The surface this minibinder covers is a stretch of helices on a DUF3077 domain-containing protein from Pseudomonas, where nonpolar side chains lie among charged and polar ones. All structures and binding outcomes described here are computed predictions rather than measurements.

Target sequence: MTAAKYKGDQSGTPRRNMFTIAPGIQPSYAIEQATKLMDCARHLNITGVMIGNRQMIWASYHLSAMVKALLEEIELNLKG

Starting binder: MAKLERDFKKIVEKFASKIPPSKRGSLRKEVNEAFRDYKAGRVAANVVIDAFLKAQKRYGKDVSAEEKISLLVQLFRLLT

The predicted pose of the binder on its target:
Amino acid sequence: MTAAKYKGDQSGTPRRNMFTIAPGIQPSYAIEQATKLMDCARHLNITGVMIGNRQMIWASYHLSAMVKALLEEIELNLKG
Amino acid sequence: MAKLERDFKKIVEKFASKIPPSKRGSLRKEVNEAFRDYKAGRVAANVVIDAFLKAQKRYGKDVSAEEKISLLVQLFRLLT
Repeated sequence: MTAAKYKGDQSGTPRRNMFTIAPGIQPSYAIEQATKLMDCARHLNITGVMIGNRQMIWASYHLSAMVKALLEEIELNLKG
Repeated sequence: MAKLERDFKKIVEKFASKIPPSKRGSLRKEVNEAFRDYKAGRVAANVVIDAFLKAQKRYGKDVSAEEKISLLVQLFRLLT
């Protein structure tokens, strides 16, 4: 990818995530939210497996993927 | 599996290097317990990531949010 497609000093990054971060979001706040969301994903997975509920298992994976995307977006903004 | 374990240990040791030496044993015990369960097929990757997030909160009070996010993204990419 060429830097010429991005404004400024070559700091542009390709965006693959469905999210953008609102201005002023603190990284520490994002970690706090990720911690809470991943705890929910853990509970959904463990309980879903225990009772045979495929929707809970799928929800746990989707929630985990959303947390991954959130953290990837924040990491990109920190580097940019 | 040997590469996966090596890469997981690199992430854990990177974090451990940034916390007080007195807490490193407890950190390793908690996260390695979850990883052993994951390797054995007893828990999903999101359980390991949850354990690492909780360990970052418990033992990484003075570790920057930026470093925590970098390691979390590496962990997500390794396990998912």

The binder's third helix lies against target Met38, Asp39 and Arg42, while its fourth reaches target Pro27, Ile31 and the stretch from Val67 to Leu78. Each trial mutates the running best, initially this 80-residue starting design, and is compared with it.

Trial 1 puts phenylalanine in place of Val47, leucine in place of Ala65 and asparagine in place of Ser70. On the target, the valine touches Ile46, the alanine meets Pro27 and Ser28, and the serine grazes Glu75. The variant comes out about level in the prediction and is not kept. Phe47 adds contact with target Arg42 and Asn70 hydrogen-bonds to target Glu75, but binder Asn46 loses its bond to target Ser64. Gains and losses may cancel.

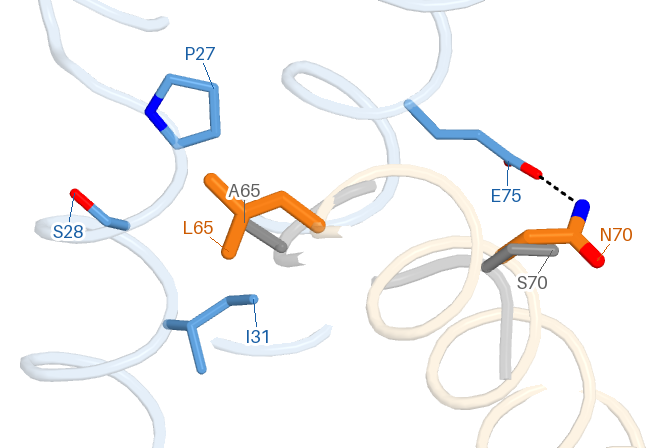
Leucine in place of Ala65 and asparagine in place of Ser70 near target Pro27, Ser28 and Glu75, with old side chains gray, new ones orange and target residues blue. Here and below, any dashes link polar atoms that lie close in one sampled model; the text follows the consensus of the predictions, so the two can differ.

Trial 2 combines glycine in place of Asn46, histidine in place of Ile49 and alanine in place of Val73. The asparagine hydrogen-bonds to target Ser64, the isoleucine rests on target Met38, and the valine meets target Leu71, Glu72 and Glu75. In the prediction, this set comes out far behind. His49 still reaches the methionine, but Gly46 and Ala73 only brush the target. Lost contact from the shortened side chains is a plausible cause, though no single mutation can be blamed.

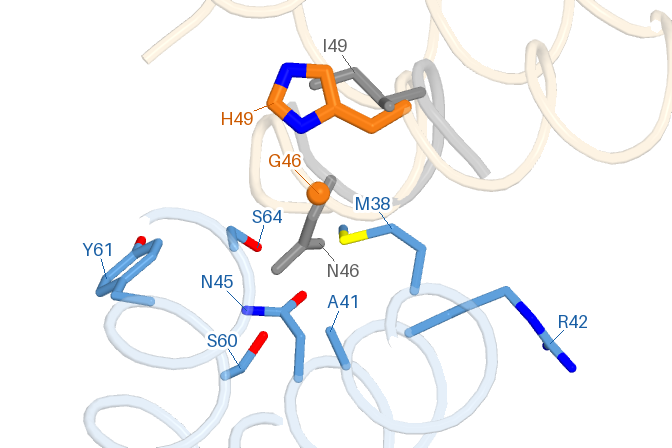
Glycine in place of Asn46 and histidine in place of Ile49, near target Met38 and Ser64.

Trial 3 tests alanine in place of Phe76, whose ring extends from the fourth helix to target Met38, Val67, Lys68 and Leu71. The variant comes out far behind, and the prediction cannot place it reliably. The ring spans two target helices, and a methyl group probably leaves that largely nonpolar space unfilled.

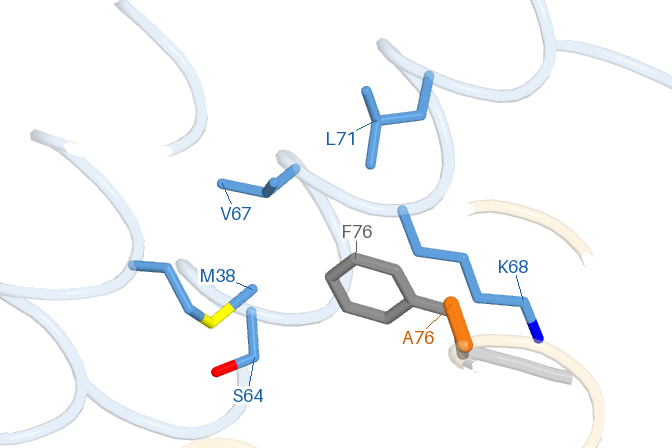
Alanine in place of Phe76, with target Met38, Val67, Lys68 and Leu71.

Trial 4 has valine in place of Ile49, aspartate in place of Ala65 and histidine in place of Phe76. The old residues touch, respectively, target Met38, target Pro27 and Ser28, and the target patch around Val67 and Leu71. The prediction puts the variant far behind. Val49 keeps its contact and Asp65 gains a hydrogen bond to the backbone of target Ser28, but His76 retains only target Lys68. The smaller, more polar ring is the likeliest culprit, although it is not tested alone.

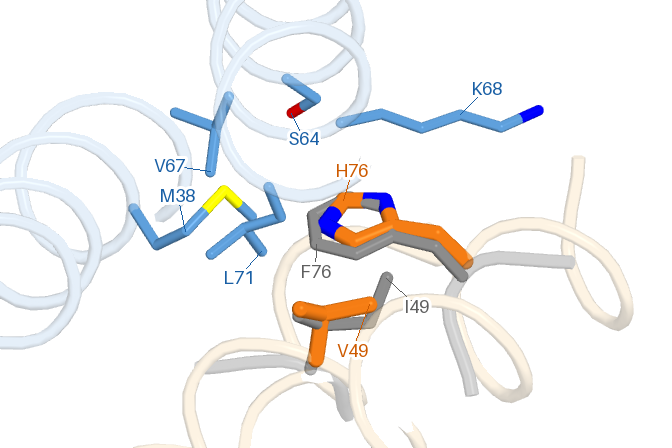
Histidine in place of Phe76 and valine in place of Ile49, beside target Met38, Lys68 and Leu71.

Trial 5 puts tyrosine in place of Arg77, a fourth-helix residue that forms a salt bridge with target Glu72. It comes out behind in the prediction. The tyrosine lies against target Lys68 and Glu72 and hydrogen-bonds to the latter, yet a neutral hydroxyl apparently cannot replace the attraction between opposite charges.

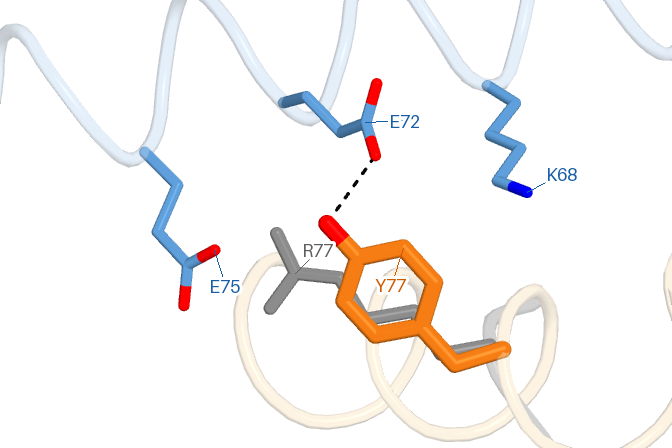
Tyrosine in place of Arg77, with target Lys68, Glu72 and Glu75.

Trial 6 introduces aspartate in place of Phe76, the ring seated among target Met38, Val67, Lys68 and Leu71. This variant falls far behind in the prediction, with no dependable bound arrangement. Besides removing the ring, the mutation would push a charge toward nonpolar side chains, where shedding its water is likely to be costly.

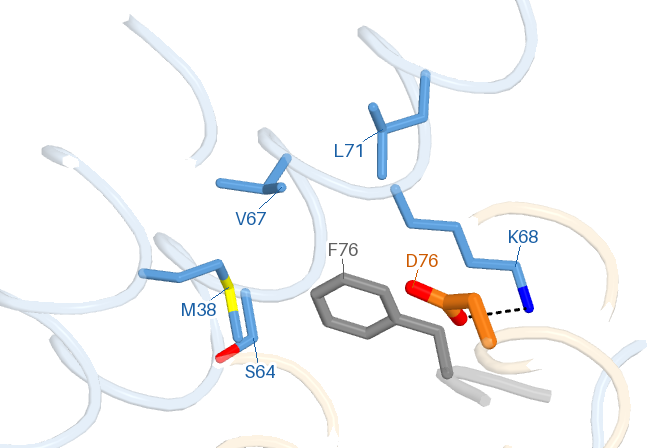
Aspartate in place of Phe76, among target Met38, Val67, Lys68 and Leu71.

Trial 7 tests isoleucine in place of Thr80, which ends the binder chain and hydrogen-bonds to target Lys68. The variant comes out ahead in the prediction and becomes the running best. Ile80 gives up the hydrogen bond and leans against the same lysine. Lysine has a long hydrocarbon stem beneath its charged tip, and covering that stem may be worth more than a polar bond for which water competes.

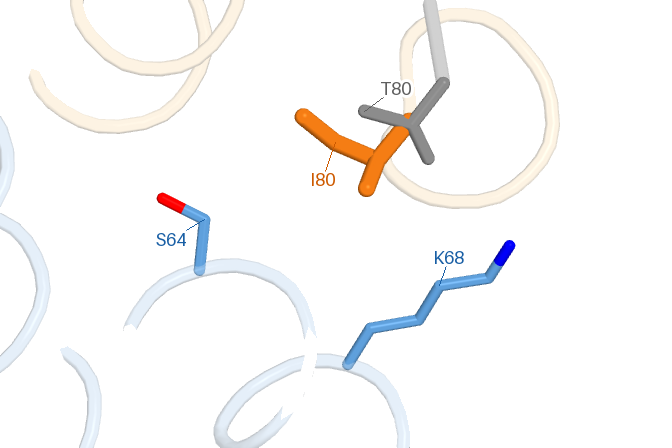
Isoleucine in place of Thr80, next to target Ser64 and Lys68.

Trial 8 brings leucine in place of Asp50, threonine in place of Ser70 and asparagine in place of Phe76. The aspartate forms a salt bridge with target Arg42, the serine skims target Glu75, and the ring fills its patch around target Leu71. Together they come out behind in the prediction. Leu50 meets target Met38 and Asp39, Thr70 remains marginal, and Asn76 holds only target Lys68. Losing the ring probably outweighs anything the leucine offers.

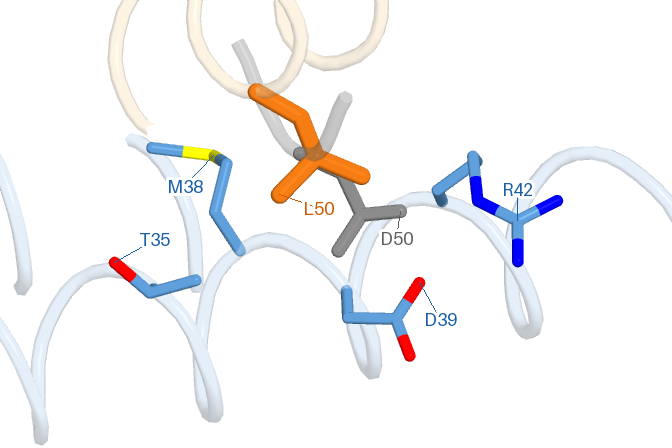
Leucine in place of Asp50, with target Met38, Asp39 and Arg42.

Trial 9 puts tyrosine in place of Asp50, which pairs with target Arg42 from the third helix but also sits near the negative charge of target Asp39. The prediction has the variant ahead, so it takes over as the running best. Tyr50 lies across target Met38, Asp39 and Arg42. Broader packing and relief from repulsion seem to repay the loss of both the aspartate's salt bridge and the one between binder Lys54 and target Asp39.

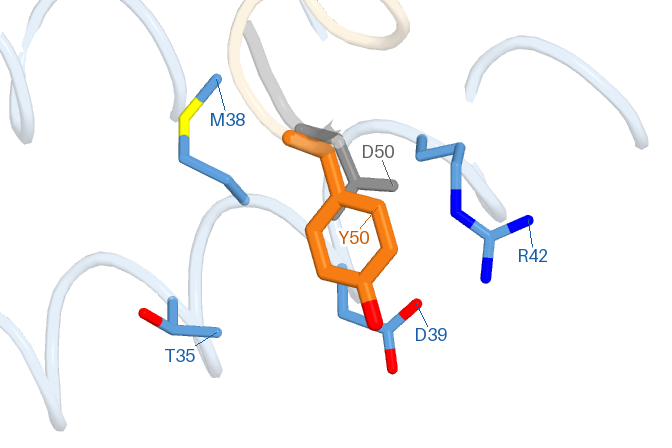
Tyrosine in place of Asp50, with target Met38, Asp39 and Arg42.

Trial 10 alters the fourth helix with histidine in place of Ile69, tyrosine in place of Val73 and leucine in place of Arg77. On the target, the isoleucine touches Pro27, Ile31 and Glu75, the valine touches Leu71, Glu72 and Glu75, and the arginine pairs with Glu72. The result comes out far behind in the prediction. Its placement is too uncertain to read contacts from, but crowding by the new rings and loss of the charge pair could both contribute.

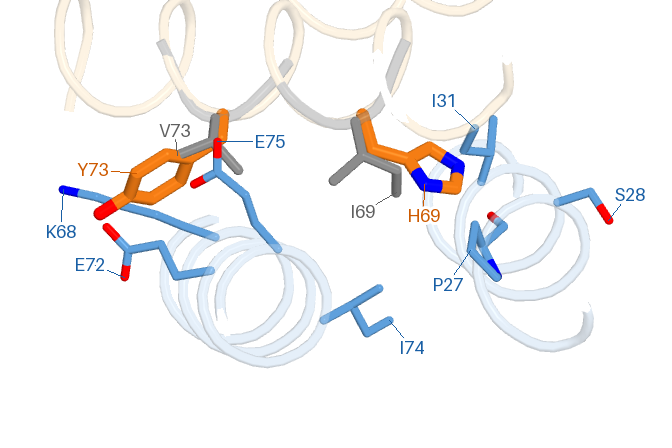
Histidine in place of Ile69 and tyrosine in place of Val73, overlaid on the earlier design's pose near target Pro27, Ile31, Glu72 and Glu75.

Trial 11 tests arginine in place of Tyr50, the ring covering target Met38, Asp39 and Arg42. In the prediction it lands far behind, without a trustworthy position on the target. Arginine might pair with target Asp39, but it would also approach the positive target Arg42 and sacrifice the ring's packing. This patch of mixed charge appears to prefer a neutral partner.

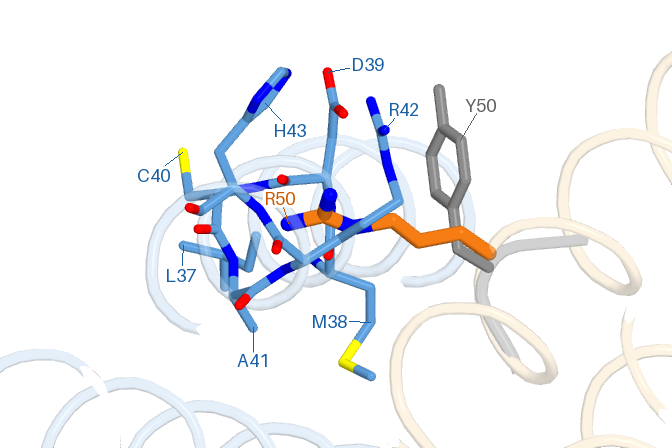
Arginine in place of Tyr50, overlaid on the earlier design's pose near target Met38, Asp39 and Arg42.

Trial 12 combines glutamine in place of Lys9, glycine in place of Ala44 and alanine in place of Asn46. The first-helix lysine has no lasting target contact, the loop alanine grazes target Asn45, and the asparagine touches target Ala41 while hydrogen-bonding to target Ser60 and Ser64. The variant comes out ahead in the prediction, and all three mutations join the running best. The backbone of Gly44 now bonds to target Asn45, Ala46 stays against target Ala41, and binder Ile80 gains packing and a backbone hydrogen bond with target Tyr61. Smaller side chains may let the binder settle closer, though the credit cannot be divided.

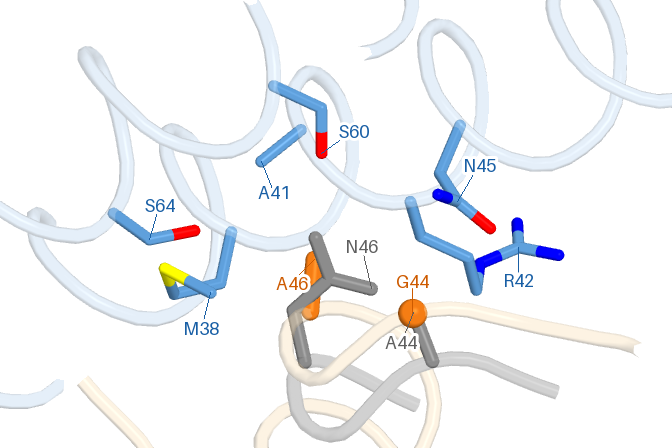
Alanine in place of Asn46 and glycine in place of Ala44, near target Ala41, Asn45, Ser60 and Ser64.

Trial 13 puts valine in place of Glu66, which touches target Leu78 from early in the fourth helix. The prediction shows a near tie, and the running best stands. Val66 meets the same leucine, suggesting that a more nonpolar side chain adds little at this edge of the interface.

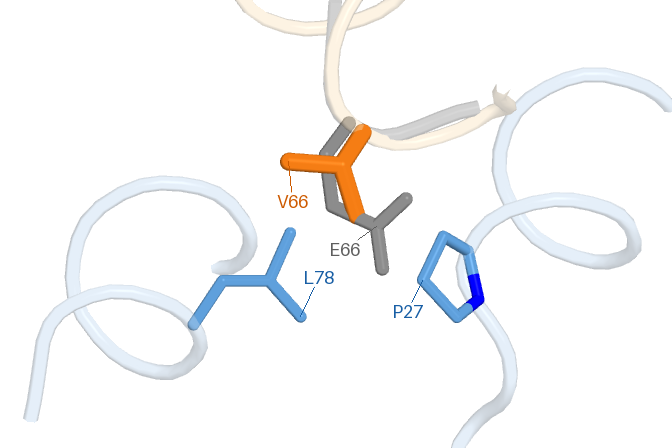
Valine in place of Glu66, with target Pro27 and Leu78.

Trial 14 has asparagine in place of Gly44, serine in place of Ala46 and tyrosine in place of Leu53. The glycine's backbone bonds to target Asn45, the alanine touches target Ala41, and the leucine rests on target Met38. This combination comes out far behind in the prediction. Asn44 adds a hydrogen bond to target Ser60 and Ser46 keeps the alanine's contact, but Tyr53 trades the methionine for target Ile31 and Thr35, and binder Ile80 loses target Tyr61. The added bulk may collectively shift how the binder sits.

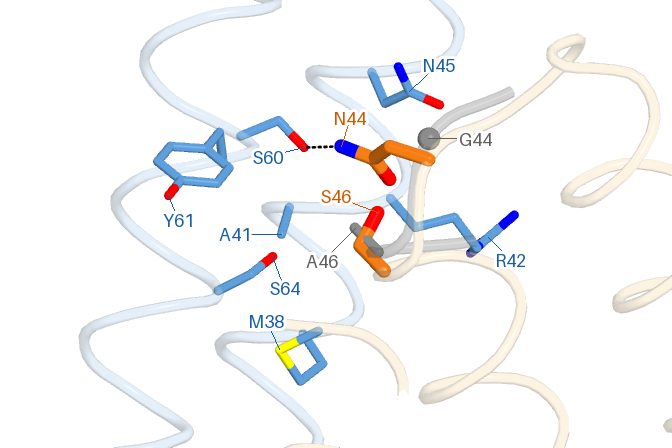
Serine in place of Ala46 and asparagine in place of Gly44, near target Ala41, Asn45, Ser60 and Tyr61.

Trial 15 tests glutamate in place of Lys57, a third-helix residue with no consistent partner on the target. It comes out roughly even in the prediction and is not carried forward. Glu57 only skims target Thr35, so the position is probably too peripheral for a charge reversal to matter.

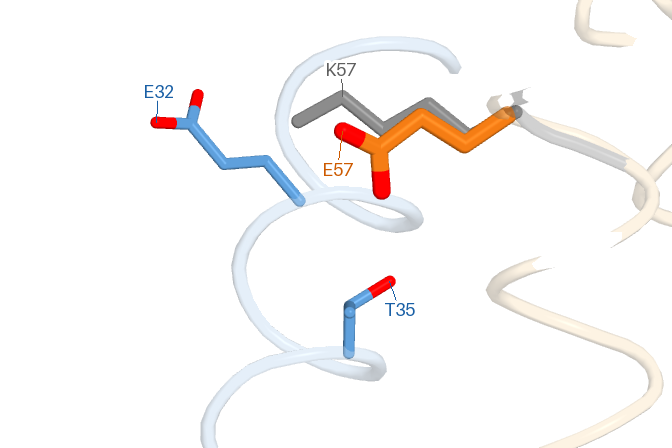
Glutamate in place of Lys57, with target Glu32 and Thr35.

Trial 16 brings asparagine in place of Ala46, aspartate in place of Tyr50 and leucine in place of Ile80. On the target, the alanine touches Ala41, the tyrosine covers Met38, Asp39 and Arg42, and the isoleucine meets Tyr61, Ser64, Ala65 and Lys68. The prediction leaves this variant behind. Asn46 again bonds to target Ser60 and Ser64, Asp50 recovers its salt bridge to target Arg42 along with its closeness to target Asp39, and Leu80 touches only target Tyr61. The restored polar bonds seem not to offset the repulsion and thinner packing.

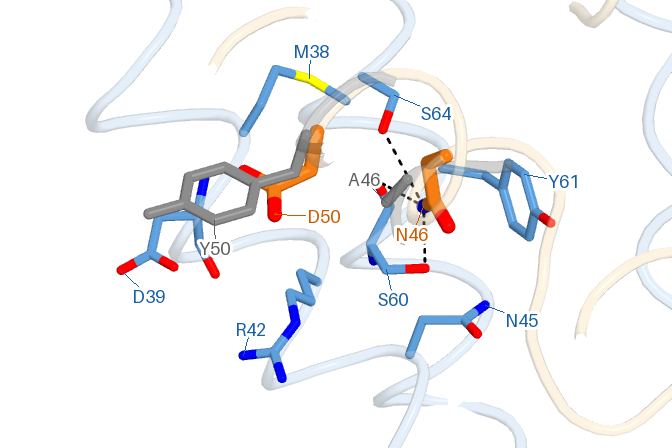
Asparagine in place of Ala46 and aspartate in place of Tyr50, near target Asp39, Arg42, Ser60 and Ser64.

Trial 17 isolates leucine in place of Ile80, which contacts target Tyr61, Ser64, Ala65 and Lys68. The two designs come out about level in the prediction, so isoleucine stays. Leu80 loses target Ala65 and the backbone bond to target Tyr61 but keeps the remaining packing. Either branched nonpolar residue seems adequate, which points to the other mutations as the likelier source of the setback in trial 16.

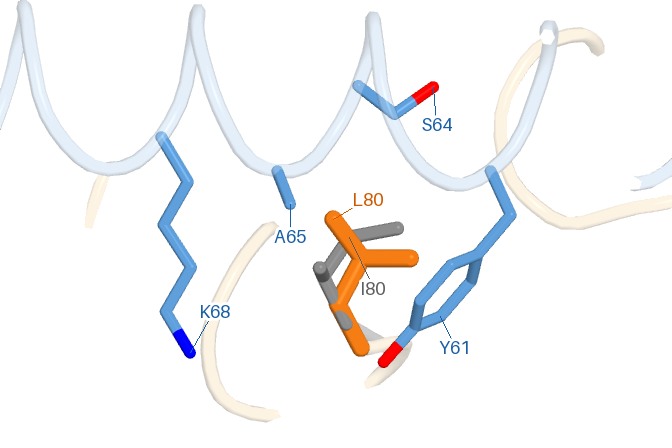
Leucine in place of Ile80, with target Tyr61, Ser64, Ala65 and Lys68.

The best design overall is that of trial 12, which comes out far ahead of the start and has a confidently predicted interface. It carries glutamine in place of Lys9, glycine in place of Ala44, alanine in place of Asn46, tyrosine in place of Asp50 and isoleucine in place of Thr80.

Final binder: MAKLERDFQKIVEKFASKIPPSKRGSLRKEVNEAFRDYKAGRVGAAVVIYAFLKAQKRYGKDVSAEEKISLLVQLFRLLI

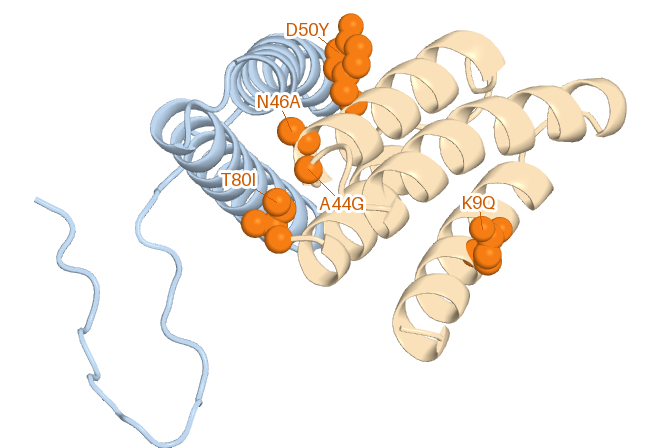
The whole final complex, with the target pale blue, the binder pale orange and side chains that differ from the start as orange spheres.

Against this target, the predictions favor a large nonpolar ring at binder position 76, set among target Met38, Val67 and Leu71. They also favor a neutral aromatic residue at position 50 across target Asp39 and Arg42, a positive side chain at 77 facing target Glu72, and a branched nonpolar one at 80 along target Tyr61 and Lys68. Aliphatic residues at binder positions 49, 53, 69 and 73 complete the packing, and glycine at 44 with alanine at 46 suits the surface by target Ala41 and Asn45, though this evidence comes from combined mutations. Binder positions 57 and 66 tolerate the changes tried.

The predictions argue against small or polar residues at binder position 76, either charge at 50, loss of the charge at 77, and adding bulk at 44, 46 and 53 together. They also give little reason to trade good packing for extra hydrogen bonds.